An aspartate at the end of three consecutive acidic residues was the most distinctive feature of this site on an ASCH domain-containing protein from Cytophagales. It sat in a negatively charged loop, beside a patch of hydrophobic and aromatic side chains. The binder was an antibody Fv.

Target: MATNKNRVKKYIAESINLEDIYYESILSKTKTTTIRIGYVIFNDITTNLTFNSKPTIKAIIKKLDYSKTFRALDKNDAVNDGYESVDKLKNDLKKYYPDIEDDSPLTIITFLPL

Starting design: VH: QVQLTESGPGLVAPSQSLSITCTVSGFSLDYSRIHWVRQPPGKGLEWLVVIKWDDDKFYNSALKSRLSISKDNSKSQVFLKMNSLQTDDTAMYYCARGDSMRYWGQGTTLTVSS VL: DIELTQSPATLSVTPGDSVSLSCRASQSIGDELHWYQQKSHESPRLLIKYATELISGIPSRFSGSGSGTDFTLSINSVETEDFGMYFCQQSKSEIRTFGGGTKLEIK

In silico complex, binder last:
């Protein structure tokens, strides 16, 4: 992990908000990560995965990976995020982050439902 | 919509300092790399400096003693300063965004003349 | 610093000709090479990123190839709007460099 962490703006997350469409894949553990632009941190080793119309899932934050940029996302990143291809993952990220660029820094959050 | 706009003094005397501003919109300086590039009349492009989202800075080796760069993320502005101006610093000055510099401003002309 | 050498300096062609522009790096830069077009009185326009990736909205007659130290921008059947300056630029280093440019002009 080779960032200048002391100079970056960090976003403290209180929970992880997710679309309802990911609920089943999270429960089945076929989606084990979520991806955010920038540098996200948590104050606790557990958090809530929240949805619009599905029950909240309590989860452990297993890993925060700051080593990837948008261009560097690979097939393993896509599979862990519940996507069948890097292209589908990248297209959805562009929907959520219209200003994302090849060198945009990412946080890959690995979680484990309790 | 991504936009960059340069603003500067237009005309300055030799030995004085240049101060020019790049104002950006449609994206965040929290996650962006911003470059300054100049072009003397009838000549090629000369890269000057980059400022990264984490405030790391990298300078053209031949010009680094005369250049400084800073930013104010809350104002969406990036600032270039160049000291000890001479007539061969006369050029169009551009700011550009991205690893591959996909987005450019229109440029601002600097003329260094007595 | 990584030096980029563009050749030829000037290329005079008739519309309809197909052309290739060269950029050679002083050391291996992988695929970290980008191509720009600049017409008179305009900002540079990114054509190709990462050696081969055509930018959305750029005509398909433009293509890029190469890796390492030798890179080529190809224009299949030059059109009148293609005349102008072409620059390569590397991003292997945070200290970026441009090539000296190739002027594409009407013969």
């Amino acid at each position: 992990m080779a960032t200048n962490k002391n100079r970056v703006k960090k976003y403290i997350a209180e929970s992880i908000n997710l679309e309802d469409i990911y609920y089943e894949s999270i429960l089945s553990k076929t989606k084990t990560t979520t991806i955010r632009i920038g540098y996200v941190i948590f104050n606790d080793i557990t958090t809530n995965l929240t949805f619009n119309s599905k029950p909240t899932i309590k989860a452990i934050i297993k890993k925060l990976d700051y080593s990837k940029t948008f261009r560097a996302l690979d097939k393993n990143d896509a599979v862990n995020d519940g996507y069948e291809s890097v292209d589908k993952l990248k297209n959805d990220l562009k929907k959520y982050y219209p200003d994302i660029e090849d060198d945009s820094p990412l946080t890959i959050i690995t979680f484990l439902p309790l | 919509q991504v936009q960059l706009t340069e603003s500067g003094p237009g005309l300055v005397a030799p030995s004085q300092s240049l101060s020019i501003t790049c104002t950006v919109s449609g994206f965040s300086l929290d996650y962006s790399r911003i470059h300054w590039v100049r072009q003397p009349p009838g000549k090629g492009l000369e890269w000057l400096v980059v400022i990264k989202w984490d405030d790391d800075k990298f300078y053209n080796s031949a010009l680094k003693s005369r250049l400084s760069i800073s930013k104010d993320n809350s104002k969406s502005q990036v600032f270039l300063k160049m000291n000890s101006l001479q007539t061969d610093d006369t050029a169009m000055y551009y700011c550009a965004r991205g690893d591959s510099m996909r987005y450019w401003g229109q440029g601002t002309t600097l003329t260094v003349s007595s | 610093d990584i030096e980029l050498t563009q050749s030829p300096a000037t290329l005079s062609v008739t519309p309809g000709d197909s052309v290739s522009l060269s950029c050679r790096a002083s050391q291996s830069i992988g695929d970290e090479l980008h191509w720009y077009q600049q017409k008179s009185h305009e900002s540079p326009r990114l054509l190709i990123k990462y050696a081969t990736e055509l930018i959305s909205g750029i005509p398909s007659r433009f293509s890029g190839s190469g890796s390492g130290t030798d890179f080529t921008l190809s224009i299949n059947s030059v059109e009148t709007e293609d005349f102008g300056m072409y620059f390569c630029q590397q991003s292997k280093s945070e200290i970026r460099t441009f090539g000296g440019g190739t002027k594409l002009e009407i013969k």

Nothing was measured in a lab: the structures were predicted, and each outcome was judged from the modelled interface. Numbering runs sequentially along each chain, and binder residues are marked heavy or light.

That aspartate, target D103, began in a salt bridge with heavy R33, while its neighbours E101 and D102 paired with heavy R97 and light K49. Heavy Y31 and W53 covered the patch formed by target Y11, I37, G38, Y39 and P105, and acidic binder residues met target R7 and R71. Each round was built on the best design so far, called the parent.

Round 1 combined heavy D30N and Y31F in CDR-H1, and computed binding went down. Both original side chains had hydrogen-bonded to target Y11, and heavy D30 had also rested against target K9. The asparagine held no steady contact, while the phenylalanine, lacking a hydroxyl, kept only packing on target Y11, I37 and G38. The pose shifted, and heavy W53 lost its hydrogen bond to target Y39. These polar groups probably helped position the loop, though their effects could not be separated.

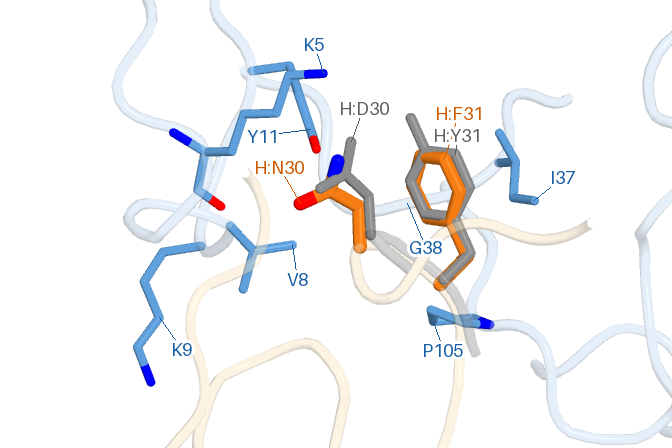
Heavy D30N and Y31F near target K9, Y11, I37, G38 and P105, with old side chains in gray, new ones in orange and target residues in blue. Here and below, any dashes link polar atoms that lie close in one sampled model; the discussion ignores those that don't recur across predictions.

With heavy G26D and light K49Y, round 2 was far less likely to bind, by the model. Light K49, a framework residue, had formed a salt bridge with target D102, and heavy G26 had grazed target D99. The variant could not be placed reliably, but removing a positive charge and adding a negative one beside an acidic loop was a plausible cause.

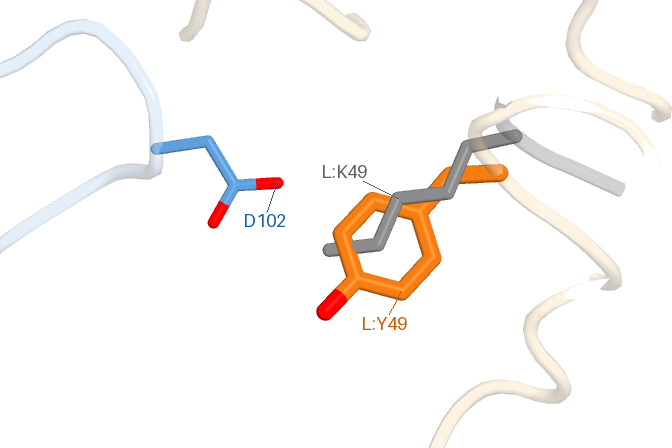
Light K49Y beside target D102.

Round 3 tried heavy F27I and heavy D99N, and the design was predicted to bind worse. In CDR-H1, the isoleucine still packed against target D99. In CDR-H3, the asparagine stayed against target D103 but lost the backbone hydrogen bond to it. Neutralizing heavy D99 removed a close pairing of negative charges, yet neither that nor a new salt bridge from heavy D56 to target K5 appeared to be enough compensation.

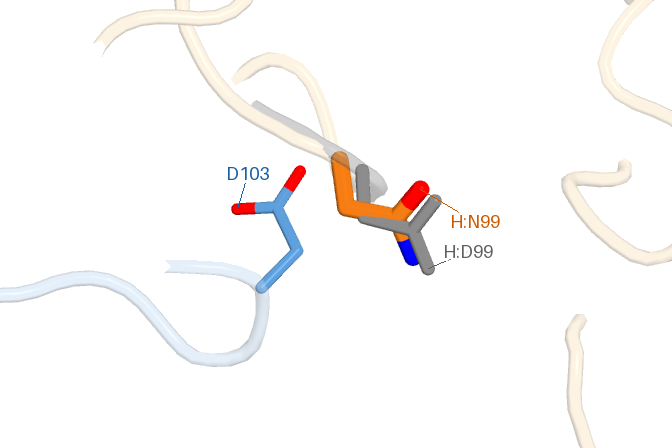
Heavy D99N beside target D103.

Light Y50F in CDR-L2, the only substitution in round 4, left computed binding essentially unchanged. Either ring lay against target R71 and D102, which suggested that the tyrosine hydroxyl added little. The starting design remained the parent.

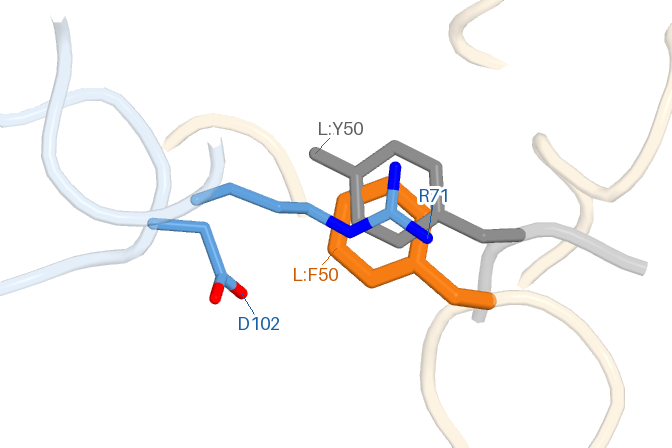
Light Y50F with target R71 and D102.

Round 5 paired heavy I34V with light Y50W, and the modelled interface improved. The tryptophan kept the packing on target R71 and D102 and added a hydrogen bond to D102, although light E53 lost its salt bridge to target R71. An indole offers a broad face to an arginine and an NH donor to an aspartate, so it was the likelier contributor. Heavy position 34 made no steady contact before or after, but an indirect effect remained possible. Both substitutions were carried forward.

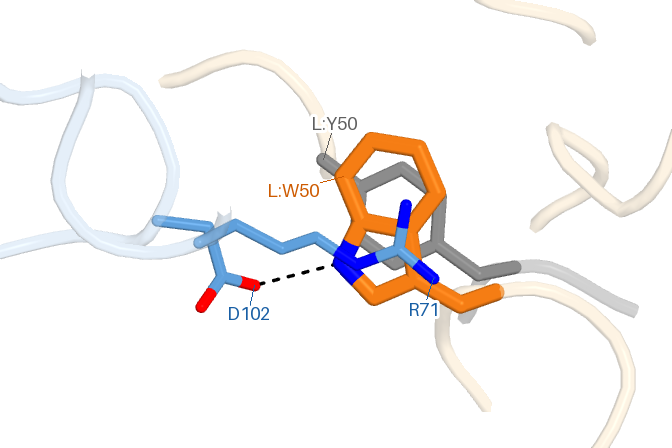
Light Y50W with target R71 and D102.

In round 6, heavy G98K in CDR-H3 sent computed binding sharply down. The glycine had only brushed target D103, and the lysine variant had no dependable pose. Although its charge suited the acidic loop, a long side chain may have had no room, or CDR-H3 may have needed a backbone shape that glycine allows.

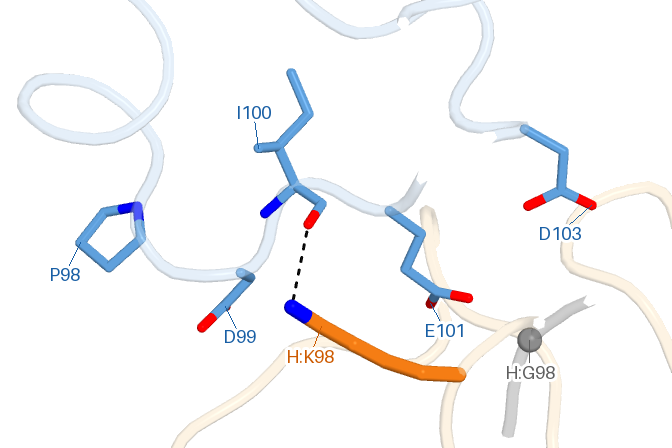
Heavy G98K near target P98, D99, I100, E101 and D103.

Heavy R33H, in round 7, was expected to hurt binding. This CDR-H1 position still touched target D103, but the salt bridge was gone, consistent with histidine being shorter and mostly uncharged. Heavy W53 also gained contact with target V8 while losing its hydrogen bond to target Y39.

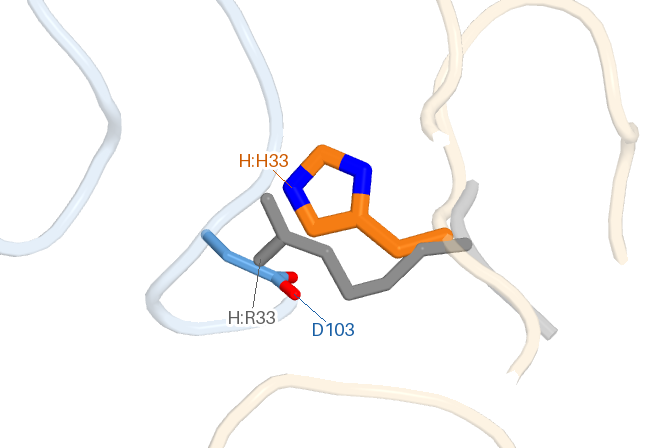
Heavy R33H beside target D103.

Round 8 introduced heavy G26K and Y103R, and the result was predicted to bind better. The CDR-H1 lysine only skimmed target D99, as the glycine had, and the CDR-H3 arginine gave up the tyrosine's packing on target E101 without finding a steady partner. Direct contacts therefore did not explain the gain. Extra positive charge near the acidic loop may have acted at longer range. The pair became part of the parent.

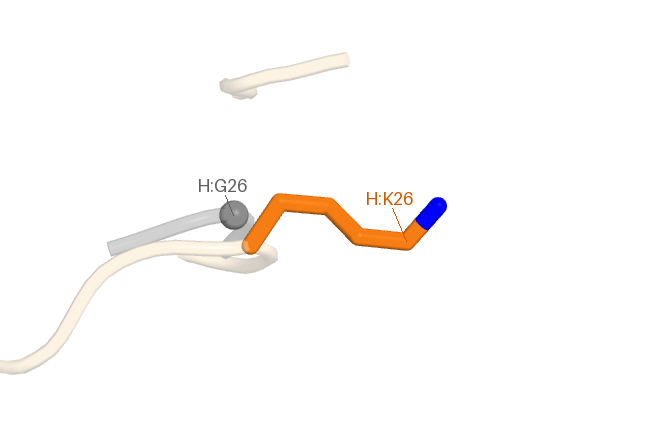
Heavy G26K, with no target residue close enough to be drawn.

When round 9 brought heavy D99Y together with the reversion light W50Y, the modelled interface deteriorated badly. Both positions kept their packing, but heavy 99 lost its backbone hydrogen bond to target D103 and light 50 lost its hydrogen bond to target D102. A bond that heavy Y31 made to target D99 in the parent also disappeared. The acidic loop thus seemed less firmly held at several points.

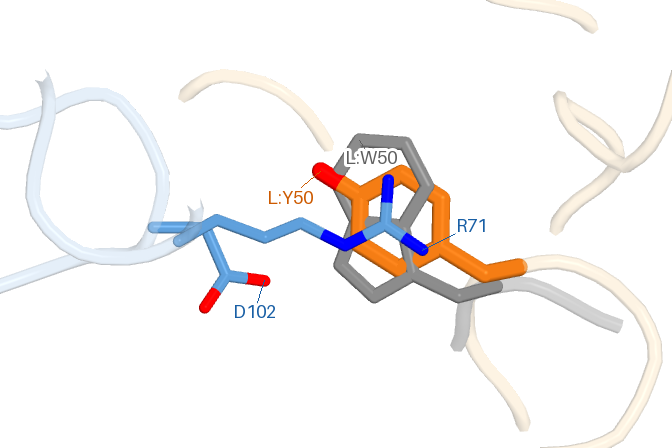
Light W50Y with target R71 and D102.

Heavy D30S and heavy D99F made up round 10, which was predicted to bind far worse. In the parent, heavy D30 had touched target K9 and hydrogen-bonded to target Y11, while heavy D99 had bonded to target D103 through the backbone. No trustworthy pose emerged, so disruption of either region was only an inference.

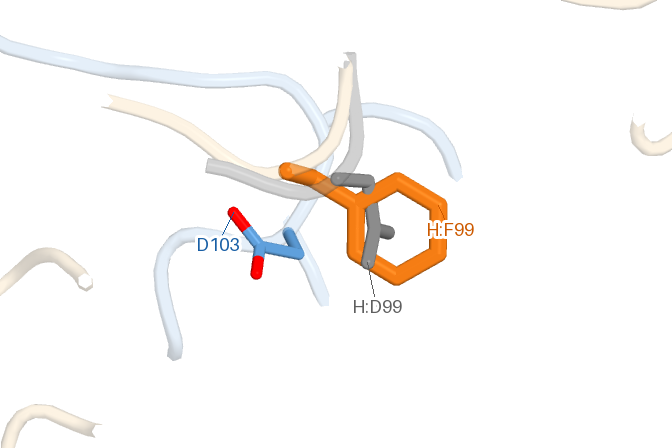
Heavy D99F beside target D103.

Round 11 changed CDR-H2 with heavy D54G and D56E, making the design less likely to bind, by the model. Heavy D54 had packed against target N4 and made a backbone hydrogen bond to target R7, whereas glycine made only glancing contacts there. Heavy D56 was by then barely engaged, and the longer glutamate gained nothing. Glycine may have loosened the loop, though it was not tested alone.

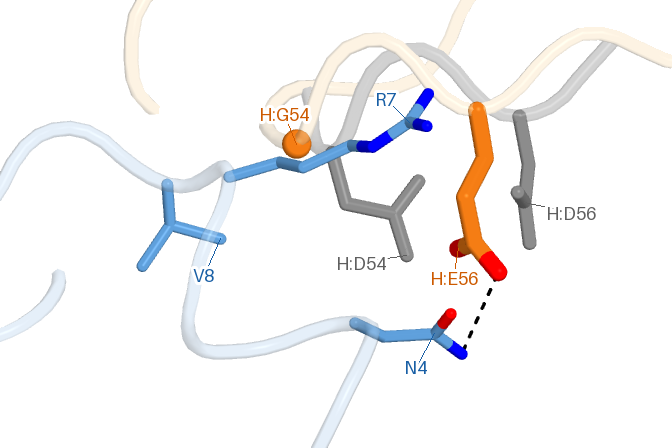
Heavy D54G and D56E near target N4, R7 and V8.

After heavy D99M and light D31F in round 12, computed binding fell. Methionine kept contact with target D103 without the backbone hydrogen bond, and the CDR-L1 phenylalanine replaced a salt bridge to target R71 with no steady contact. Light K49 now sat close to that like-charged arginine. Heavy R97 gained a salt bridge to target D99, but heavy Y31 lost its hydrogen bond to the same residue. The polar losses presumably outweighed the gain.

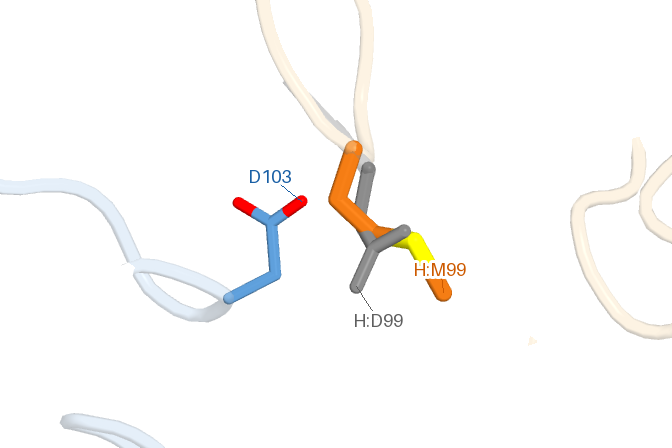
Heavy D99M beside target D103.

Round 13 tested heavy R102A alone, and computed binding went up. This CDR-H3 arginine had no steady target contact, and the alanine only just reached target E101, so the contacts offered little explanation. A smaller side chain may have let the loop settle better, even at the cost of a positive charge. The substitution joined the parent.

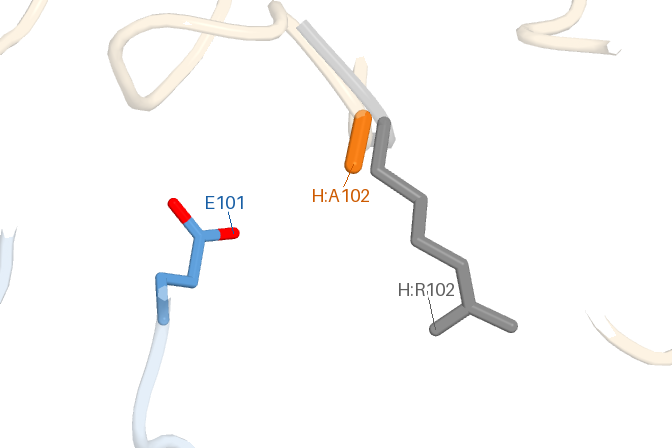
Heavy R102A near target E101.

Heavy W53Y with light W50N, in round 14, was expected to hurt binding severely. Heavy W53 had lain against target Y39 and P105 and hydrogen-bonded to Y39, and light W50 had similarly combined packing and hydrogen bonding at target D102. The model found no convincing placement for the variant. Shrinking both tryptophans probably removed too much contact surface, but the share of each was unknown.

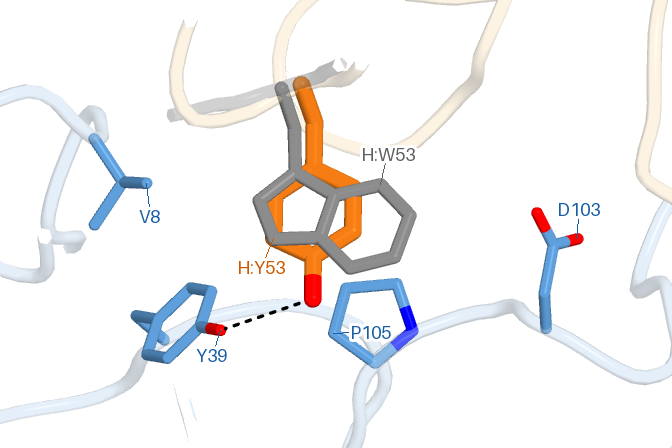
Heavy W53Y near target V8, Y39, D103 and P105.

Round 15 made the substitution heavy R97K in CDR-H3, and the modelled interface deteriorated greatly. Lysine preserved the packing and salt bridge with target E101 but lost the hydrogen bond to the backbone of target D99. Heavy F27, D30 and Y31 also lost packing on target D99, Y11 and G38, respectively. Arginine's branched head can hold two partners at once, which apparently helped keep CDR-H1 seated too.

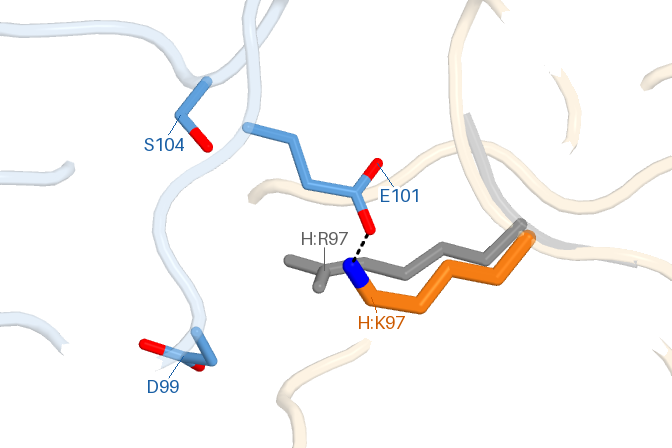
Heavy R97K near target D99, E101 and S104.

The best design overall came from round 13 and carried heavy G26K, I34V, R102A and Y103R plus light Y50W. It was predicted to bind far better than the start, with a confidently modelled interface.

Final design: VH: QVQLTESGPGLVAPSQSLSITCTVSKFSLDYSRVHWVRQPPGKGLEWLVVIKWDDDKFYNSALKSRLSISKDNSKSQVFLKMNSLQTDDTAMYYCARGDSMARWGQGTTLTVSS VL: DIELTQSPATLSVTPGDSVSLSCRASQSIGDELHWYQQKSHESPRLLIKWATELISGIPSRFSGSGSGTDFTLSINSVETEDFGMYFCQQSKSEIRTFGGGTKLEIK

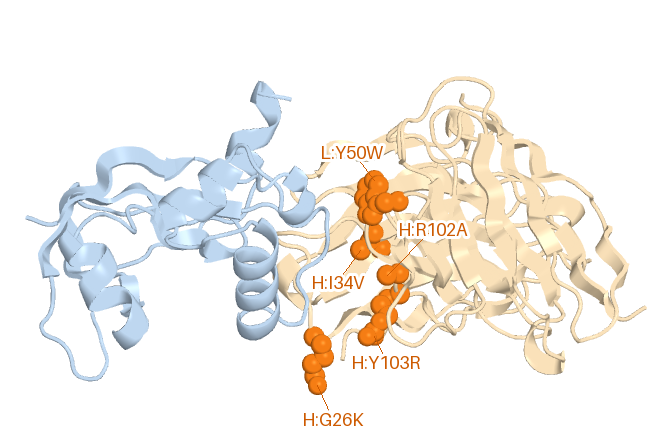
The whole final complex, with the target in pale blue, the binder in pale orange and side chains that differ from the start as orange spheres.

Against this target, the predictions favored precisely placed positive charges along the acidic loop: arginine at heavy 97 for target E101 and the D99 backbone, arginine at heavy 33 for target D103, and probably lysine at light 49 for target D102. In CDR-H3, they preferred glycine to lysine at heavy 98 and alanine to arginine at heavy 102, so positive charge was not welcome everywhere.

On the less certain evidence of paired substitutions, they also favored aromatics able to hydrogen-bond, with heavy Y31 and W53 on the hydrophobic patch and light W50 against target R71 and D102. Aspartate was preferred at heavy 30 for target K9 and Y11, at heavy 54 near target R7, at light 31 for target R71, and even at heavy 99 beside the like-charged target D103. The changes to avoid, by the model, were shortening the interface arginines, crowding heavy 98, and trading a hydrogen bond or salt bridge for packing alone.